User: A tyrosine lies in a largely helical patch of the archaeal chemotaxis protein CheY, with leucines and charged residues nearby. What makes a nanobody suit this site?

The target sequence is MAKILVVDDSFDDLETIKQVLETKKHEVTVATNGAQALNAAKITNFDLILLDIQMPTLSGYDLIGLLKEKMNGRTKVVFVSIIPRREADLTEVDGFIQKPFSPKAVLEEVGRMLAA

The starting nanobody is QVQLQESGGGLVQPGGSLRLSCAASGSISSDNVMGWYRQTPGNQRELVATISSGGSTRYADSLKGRFTISRENAENTVYLQMNSLKPEDTAIYYCKYLAVVGRYEIVEYWGQGTQVTVSS

Structure prediction before any mutation:
Amino acid sequence: MAKILVVDDSFDDLETIKQVLETKKHEVTVATNGAQALNAAKITNFDLILLDIQMPTLSGYDLIGLLKEKMNGRTKVVFVSIIPRREADLTEVDGFIQKPFSPKAVLEEVGRMLAA
Amino acid sequence: QVQLQESGGGLVQPGGSLRLSCAASGSISSDNVMGWYRQTPGNQRELVATISSGGSTRYADSLKGRFTISRENAENTVYLQMNSLKPEDTAIYYCKYLAVVGRYEIVEYWGQGTQVTVSS
């Protein structure tokens, strides 16, 4: 059972991912933008962060750079995005989930990240 | 308030190099992303490179390898080293500062721009 932060400006995607992860008894915190995400990371040491790339003003690319100073070296980061995998810069993250996603795809990638 | 002061632009021959700098002053957040964007007439501003306060960098794919972004956190200054310059790099280069302020505000500031011209 892990502490997971989910960051996405889409309320529907956040709620869907949260519900899927809670079926596995993960403790899920949600944030709708980068400011909320950074504040959450100051309070909690998350095991995993699921992070949308395309967000208004402060993108997932911008946000991961700021989050690195808040995370310990064990925190995994996974992008969850409409951007095709081949077009995304994945050099600073540990995994990727393509939108639209299935609950199975989310659980498989999350399981893989937490097992590592 | 944040003010951005850009410098280092100018005229250079193809194959040459320039180093742009941008110093941020005022109410600087410890959590910020600074970077460079460029714009040619009739086109939208496009990403050149960004660097976070934590040191993470991102580049436009076509420019990776020729341009290097770096920063001096003590002076809140970012630099863009531009090598092997080509005529198509001719543009106005804008510094951008992006930061989270307080608990949930995101602020964005732009510099006035500095002209880079690559021609023989």

Advisor: Every structure and binding effect here is predicted by computation, and none is measured in a laboratory. Numbering runs sequentially along each chain, without an antibody scheme.

That tyrosine is the target's Y61, and the binder's R58 in CDR2 rests against it. CDR3 covers the target's T57 and L58 and reaches A35, L38 and N39, while CDR1 meets D62, L66 and K70. Each round modifies the best design so far.

User: What does I to F at position 106 do?

Advisor: Predicted binding is greatly reduced. The binder's I106, in CDR3, sits against the target's T57 and L58, whereas the variant has no reliable placement. A rigid aromatic ring may be too bulky there.

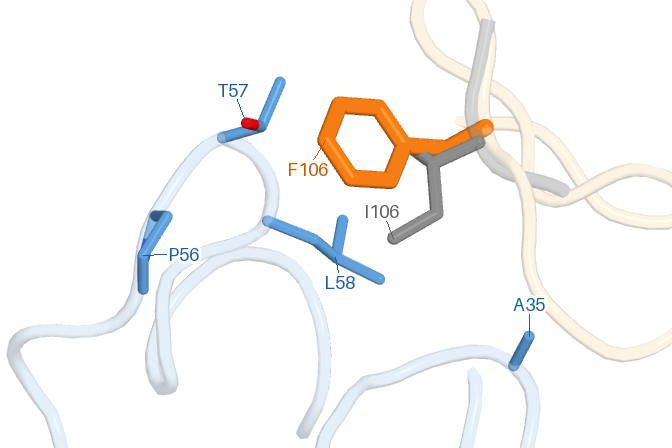
I to F at position 106 beside the target's T57 and L58, with the old side chain gray, the new one orange and target residues blue. Here and below, any dashes link polar atoms that lie close in one sampled model; the text follows the consensus of the predictions, so the two can differ.

User: And G to F at position 102?

Advisor: It scores far below the start. G102 in CDR3 only grazes the target's N39, and with phenylalanine the complex becomes uncertain. The loop may need glycine's small size or backbone freedom.

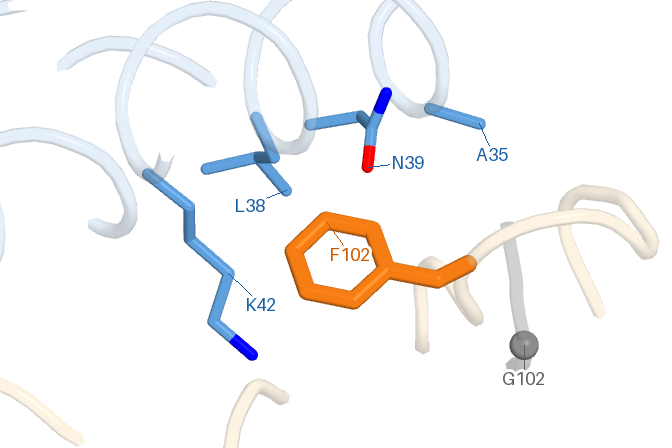
G to F at position 102, with the target's L38, N39 and K42.

User: What about V to L at position 33, in CDR1?

Advisor: Predicted binding is essentially unchanged. Valine touches the target's D62 and L66, while leucine keeps only D62. The longer side chain seems tolerated without adding anything, so valine stays.

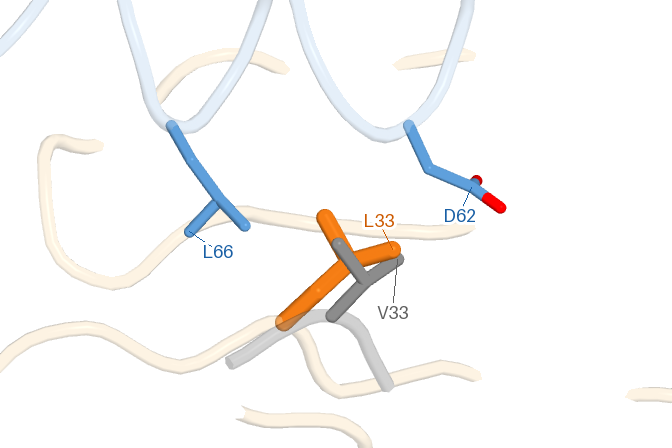
V to L at position 33, with the target's D62 and L66.

User: How does R to S at position 58 fare?

Advisor: The swap is expected to hurt badly. The binder's R58 lies against the target's Y61, and the serine variant cannot be placed with confidence. Serine is probably too short to cover the ring.

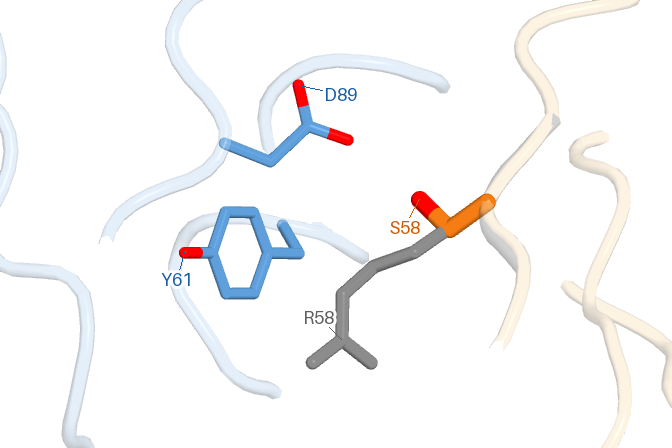
R to S at position 58, laid onto the earlier design's pose, with the target's Y61 and D89.

User: What about S to R at position 56 with L to F at position 98?

Advisor: Together they score far below the start. S56 in CDR2 hydrogen-bonds to the target's E92, and L98 in CDR3 nestles against T57, L58 and D62. No dependable pose emerges after the swaps. Both add bulk, and either could be responsible.

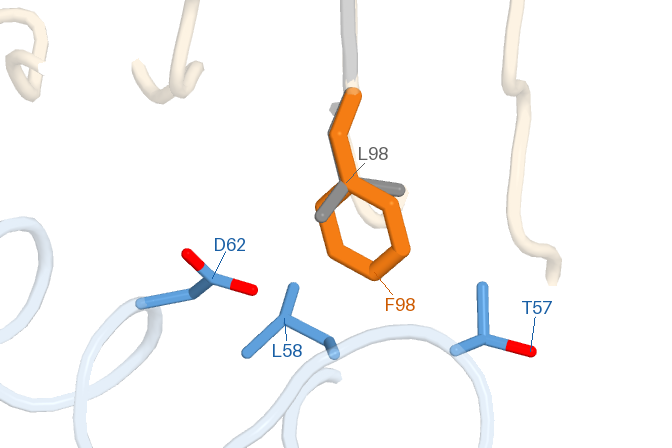
L to F at position 98, laid onto the earlier design's pose, with the target's T57, L58 and D62.

User: And V to A at position 33 with G to D at position 54?

Advisor: Predicted binding is sharply reduced. V33 covers the target's D62 and L66, and the backbone of G54 in CDR2 hydrogen-bonds to E69. The variant's position is unresolved. Alanine offers less packing surface and aspartate may repel E69, but their effects cannot be separated.

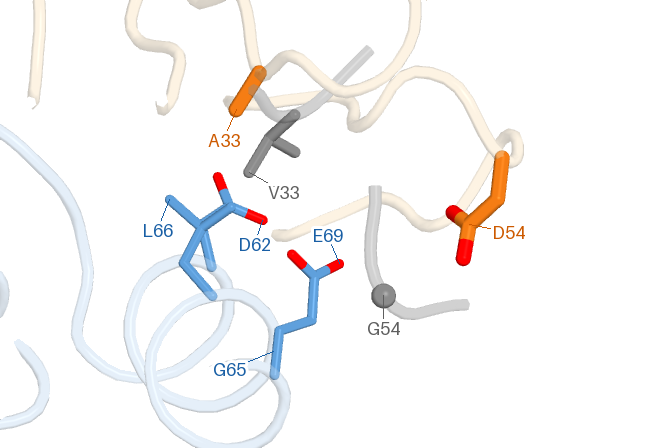
V to A at position 33 and G to D at position 54, with the target's D62, L66 and E69.

User: What happens with S to K at position 53?

Advisor: It scores below the start. S53 in CDR2 just brushes the target's L66 and E69. Lysine could in principle pair with E69, yet no convincing complex is predicted, and the contacts do not say why.

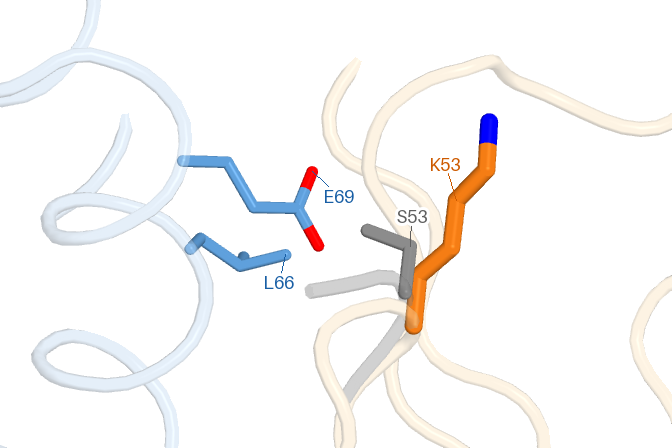
S to K at position 53, with the target's L66 and E69.

User: How about G to P at position 54 with S to Y at position 56?

Advisor: Predicted binding is improved, and both swaps are carried forward. Proline trades glycine's backbone hydrogen bond to the target's E69 for packing against that residue. Tyrosine replaces serine's hydrogen bond to E92 with broad contact across G65, K68 and E92. Since G65 has no side chain, it plausibly leaves room for a ring, though the credit belongs to the pair.

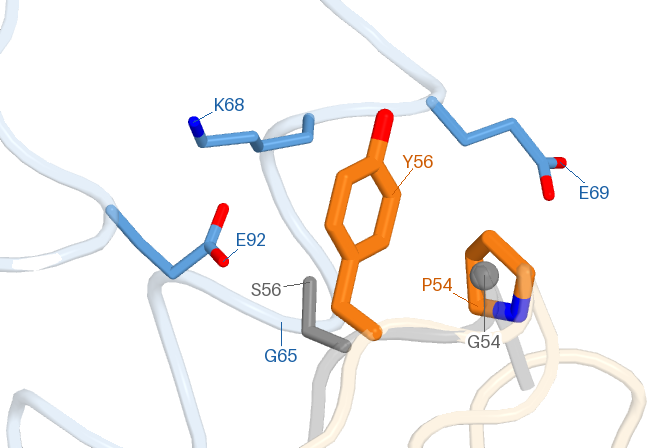
G to P at position 54 and S to Y at position 56, with the target's G65, K68, E69 and E92.

User: What about N to D at position 32 with R to N at position 103?

Advisor: This pair is expected to hurt. Position 32 in CDR1 has only a glancing contact with the target's L66 either way. In CDR3, N103 keeps arginine's backbone hydrogen bond to N39 and also packs against it. These contacts do not explain the decline, although the swaps do make the binder more negative.

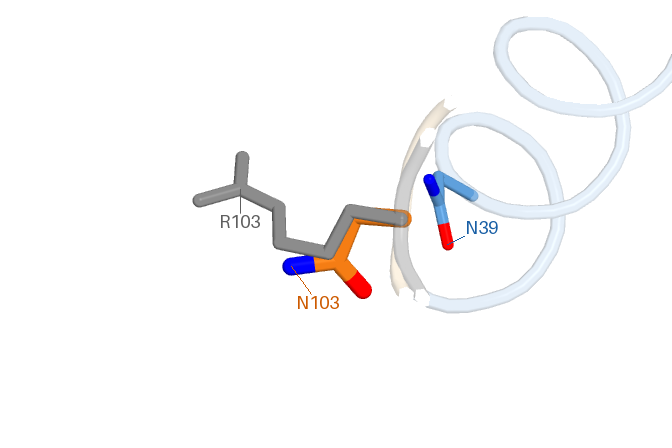
R to N at position 103, with the target's N39.

User: And L to Y at position 98?

Advisor: It scores far below the best design so far. Leucine fits against the target's T57, L58 and D62, but tyrosine leaves no trustworthy pose. With the earlier phenylalanine variant, this suggests too little room for a ring.

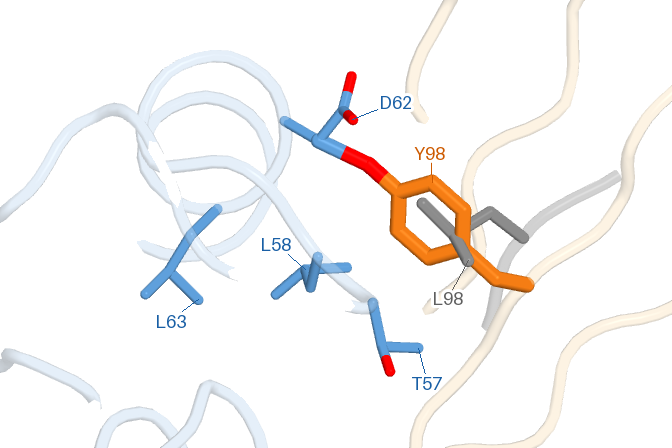
L to Y at position 98, with the target's T57, L58, D62 and L63.

User: What does I to M at position 106 do?

Advisor: Predicted binding is heavily reduced. In the best design so far, I106 touches the target's N33 and A35 as well as T57 and L58. With methionine the arrangement is uncertain, as with phenylalanine, so isoleucine's compact, branched shape seems to matter beyond its hydrophobicity.

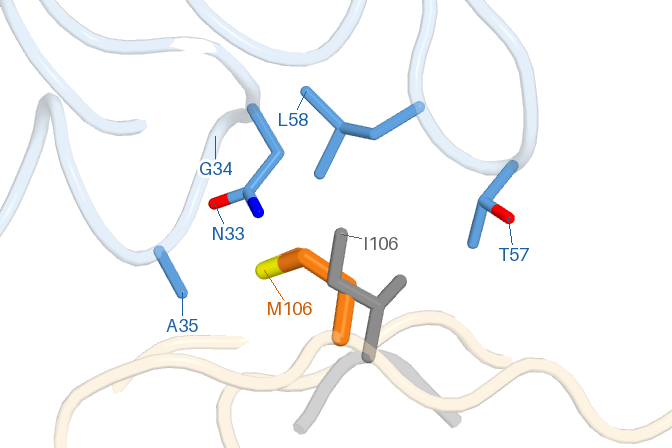
I to M at position 106, with the target's N33, A35, T57 and L58.

User: How do D to N at position 31 and G to K at position 102 fare?

Advisor: They are expected to hurt a great deal. D31 in CDR1 now forms salt bridges with the target's K42 and K70, while G102 skims N39. The variant has no clear placement. Asparagine removes the charge those bridges need, and lysine may strain or crowd the loop, but neither cause is isolated.

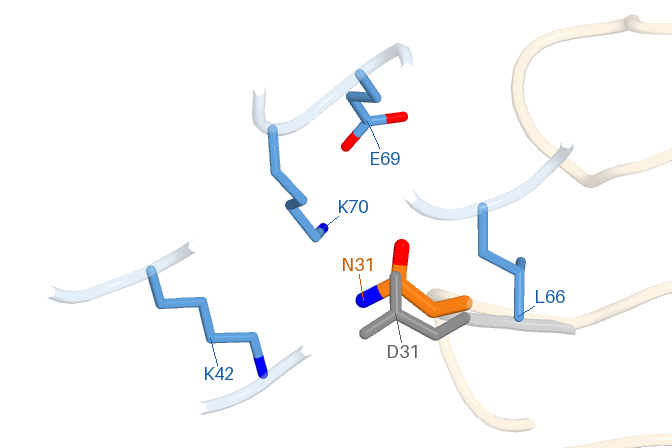
D to N at position 31, laid onto the earlier design's pose, with the target's K42 and K70.

User: What about Y to G at position 56?

Advisor: Predicted binding is greatly reduced. Glycine removes the ring lying across the target's G65, K68 and E92, and confidence in the pose goes too. This supports a real role for tyrosine, although it does not show how much tyrosine gains over serine.

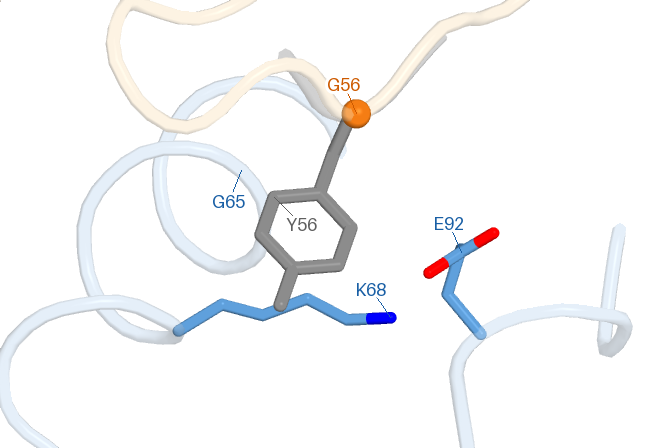
Y to G at position 56, with the target's G65, K68 and E92.

User: And R to L at position 103?

Advisor: It scores above the best design so far and is kept. The backbone hydrogen bond to the target's N39 survives, and leucine adds packing against that residue. Asparagine makes similar contacts in its lower-scoring pair, so either leucine's nonpolar surface matters or the accompanying swap at position 32 masks a benefit.

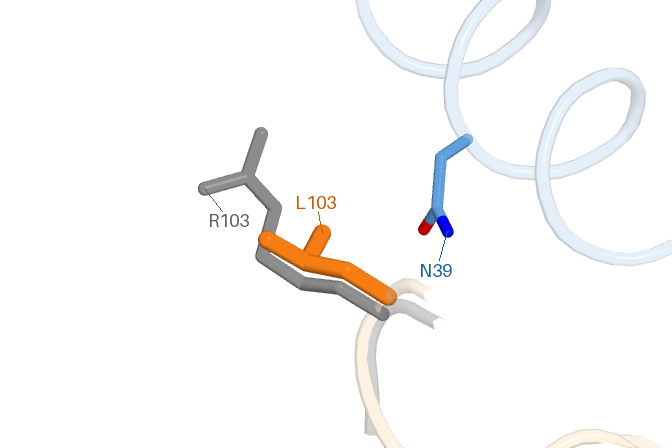
R to L at position 103, with the target's N39.

User: What happens with Y to D at position 104?

Advisor: This is expected to help, and D104 is carried forward. Tyrosine in this CDR3 position hardly reaches the target's A35 and N39. Aspartate hydrogen-bonds to N33 and Q36 and rests against Q36, while the binder's E108 gains contact with T57. A short carboxylate seems well matched to those amide groups.

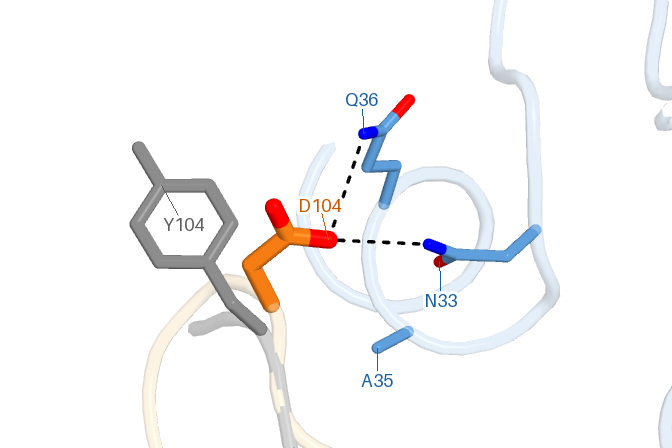
Y to D at position 104, with the target's N33, A35 and Q36.

User: How about P to F at position 54?

Advisor: Predicted binding is reduced. Phenylalanine keeps proline's contact with the target's E69 and adds L66. However, the binder's D31 loses its salt bridge to K42 and its contact with L38, and G102 loses a backbone hydrogen bond to N39. The larger ring may shift the binder, at a cost to other loops.

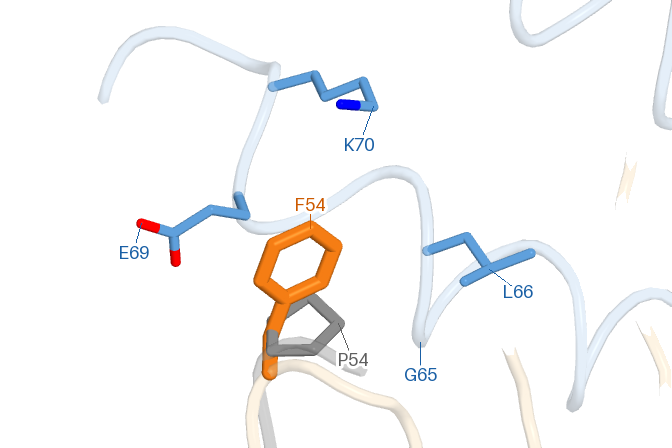
P to F at position 54, with the target's L66 and E69.

User: And L to V at position 98?

Advisor: Valine scores above leucine and joins the best design so far. It still sits against the target's T57 and L58 but no longer touches D62. A smaller hydrophobic group may ease crowding beside that charged residue, consistent with the aromatic variants' poor showing.

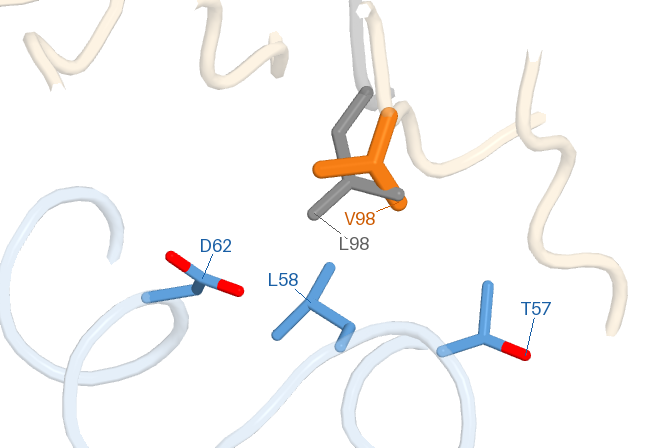
L to V at position 98, with the target's T57, L58 and D62.

User: What about R to Y at position 58 with V to S at position 98?

Advisor: The combination is expected to hurt. The binder's Y58 keeps the contact with the target's Y61 and adds D89, while S98 keeps L58 but loses T57. Elsewhere, the binder's V33 reaches L58, Y56 touches E92 and K96 hydrogen-bonds to the backbone of T57, but D31 loses its salt bridge to K42. That loss and weaker hydrophobic packing at position 98 may outweigh the gains, though neither swap can be singled out.

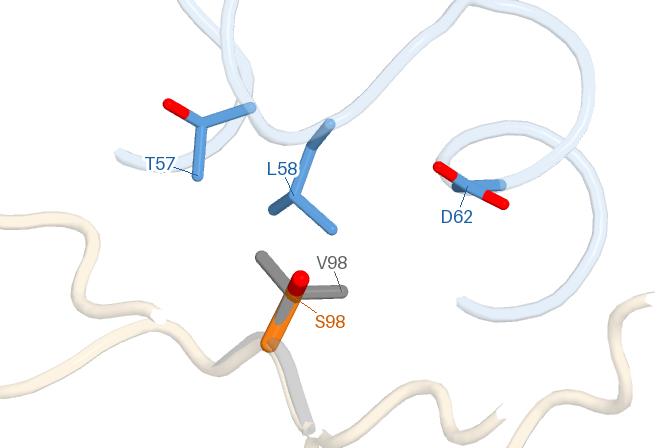
V to S at position 98, with the target's T57, L58 and D62.

User: Which design comes out best, and what does this target want?

Advisor: The best carries P54, Y56, V98, L103 and D104. It scores far above the start, and its predicted interface is confident.

Its sequence is QVQLQESGGGLVQPGGSLRLSCAASGSISSDNVMGWYRQTPGNQRELVATISSPGYTRYADSLKGRFTISRENAENTVYLQMNSLKPEDTAIYYCKYVAVVGLDEIVEYWGQGTQVTVSS

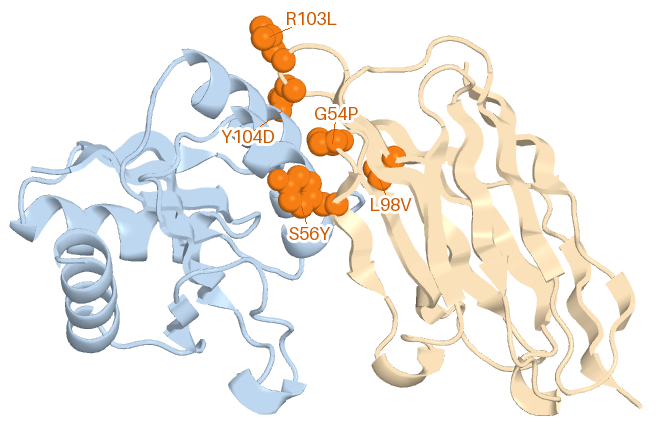
The final complex, with the target pale blue, the binder pale orange and side chains that differ from the start as orange spheres.

The predictions favor compact, branched hydrophobic side chains over the target's T57 and L58, namely valine at binder position 98 and isoleucine at 106. Further along CDR3, they favor glycine at 102 and leucine at 103 against N39, with aspartate at 104 to accept hydrogen bonds from N33 and Q36. The binder's V100 covers A35 and L38, though no swap tests it.

In CDR2, they favor proline at 54 against the target's E69, tyrosine at 56 over G65 and K68, and arginine's long side chain at 58 against Y61. In CDR1, the preferred design keeps an acidic residue at 31 for K42 and K70, and valine at 33, where leucine is also tolerated.

The predictions argue against aromatic rings at binder positions 54, 98, 102 and 106, methionine at 106, lysine at 53, and very small side chains at 56 or 58. Extra local contact is not expected to pay when the salt bridges and hydrogen bonds of other loops are lost with it.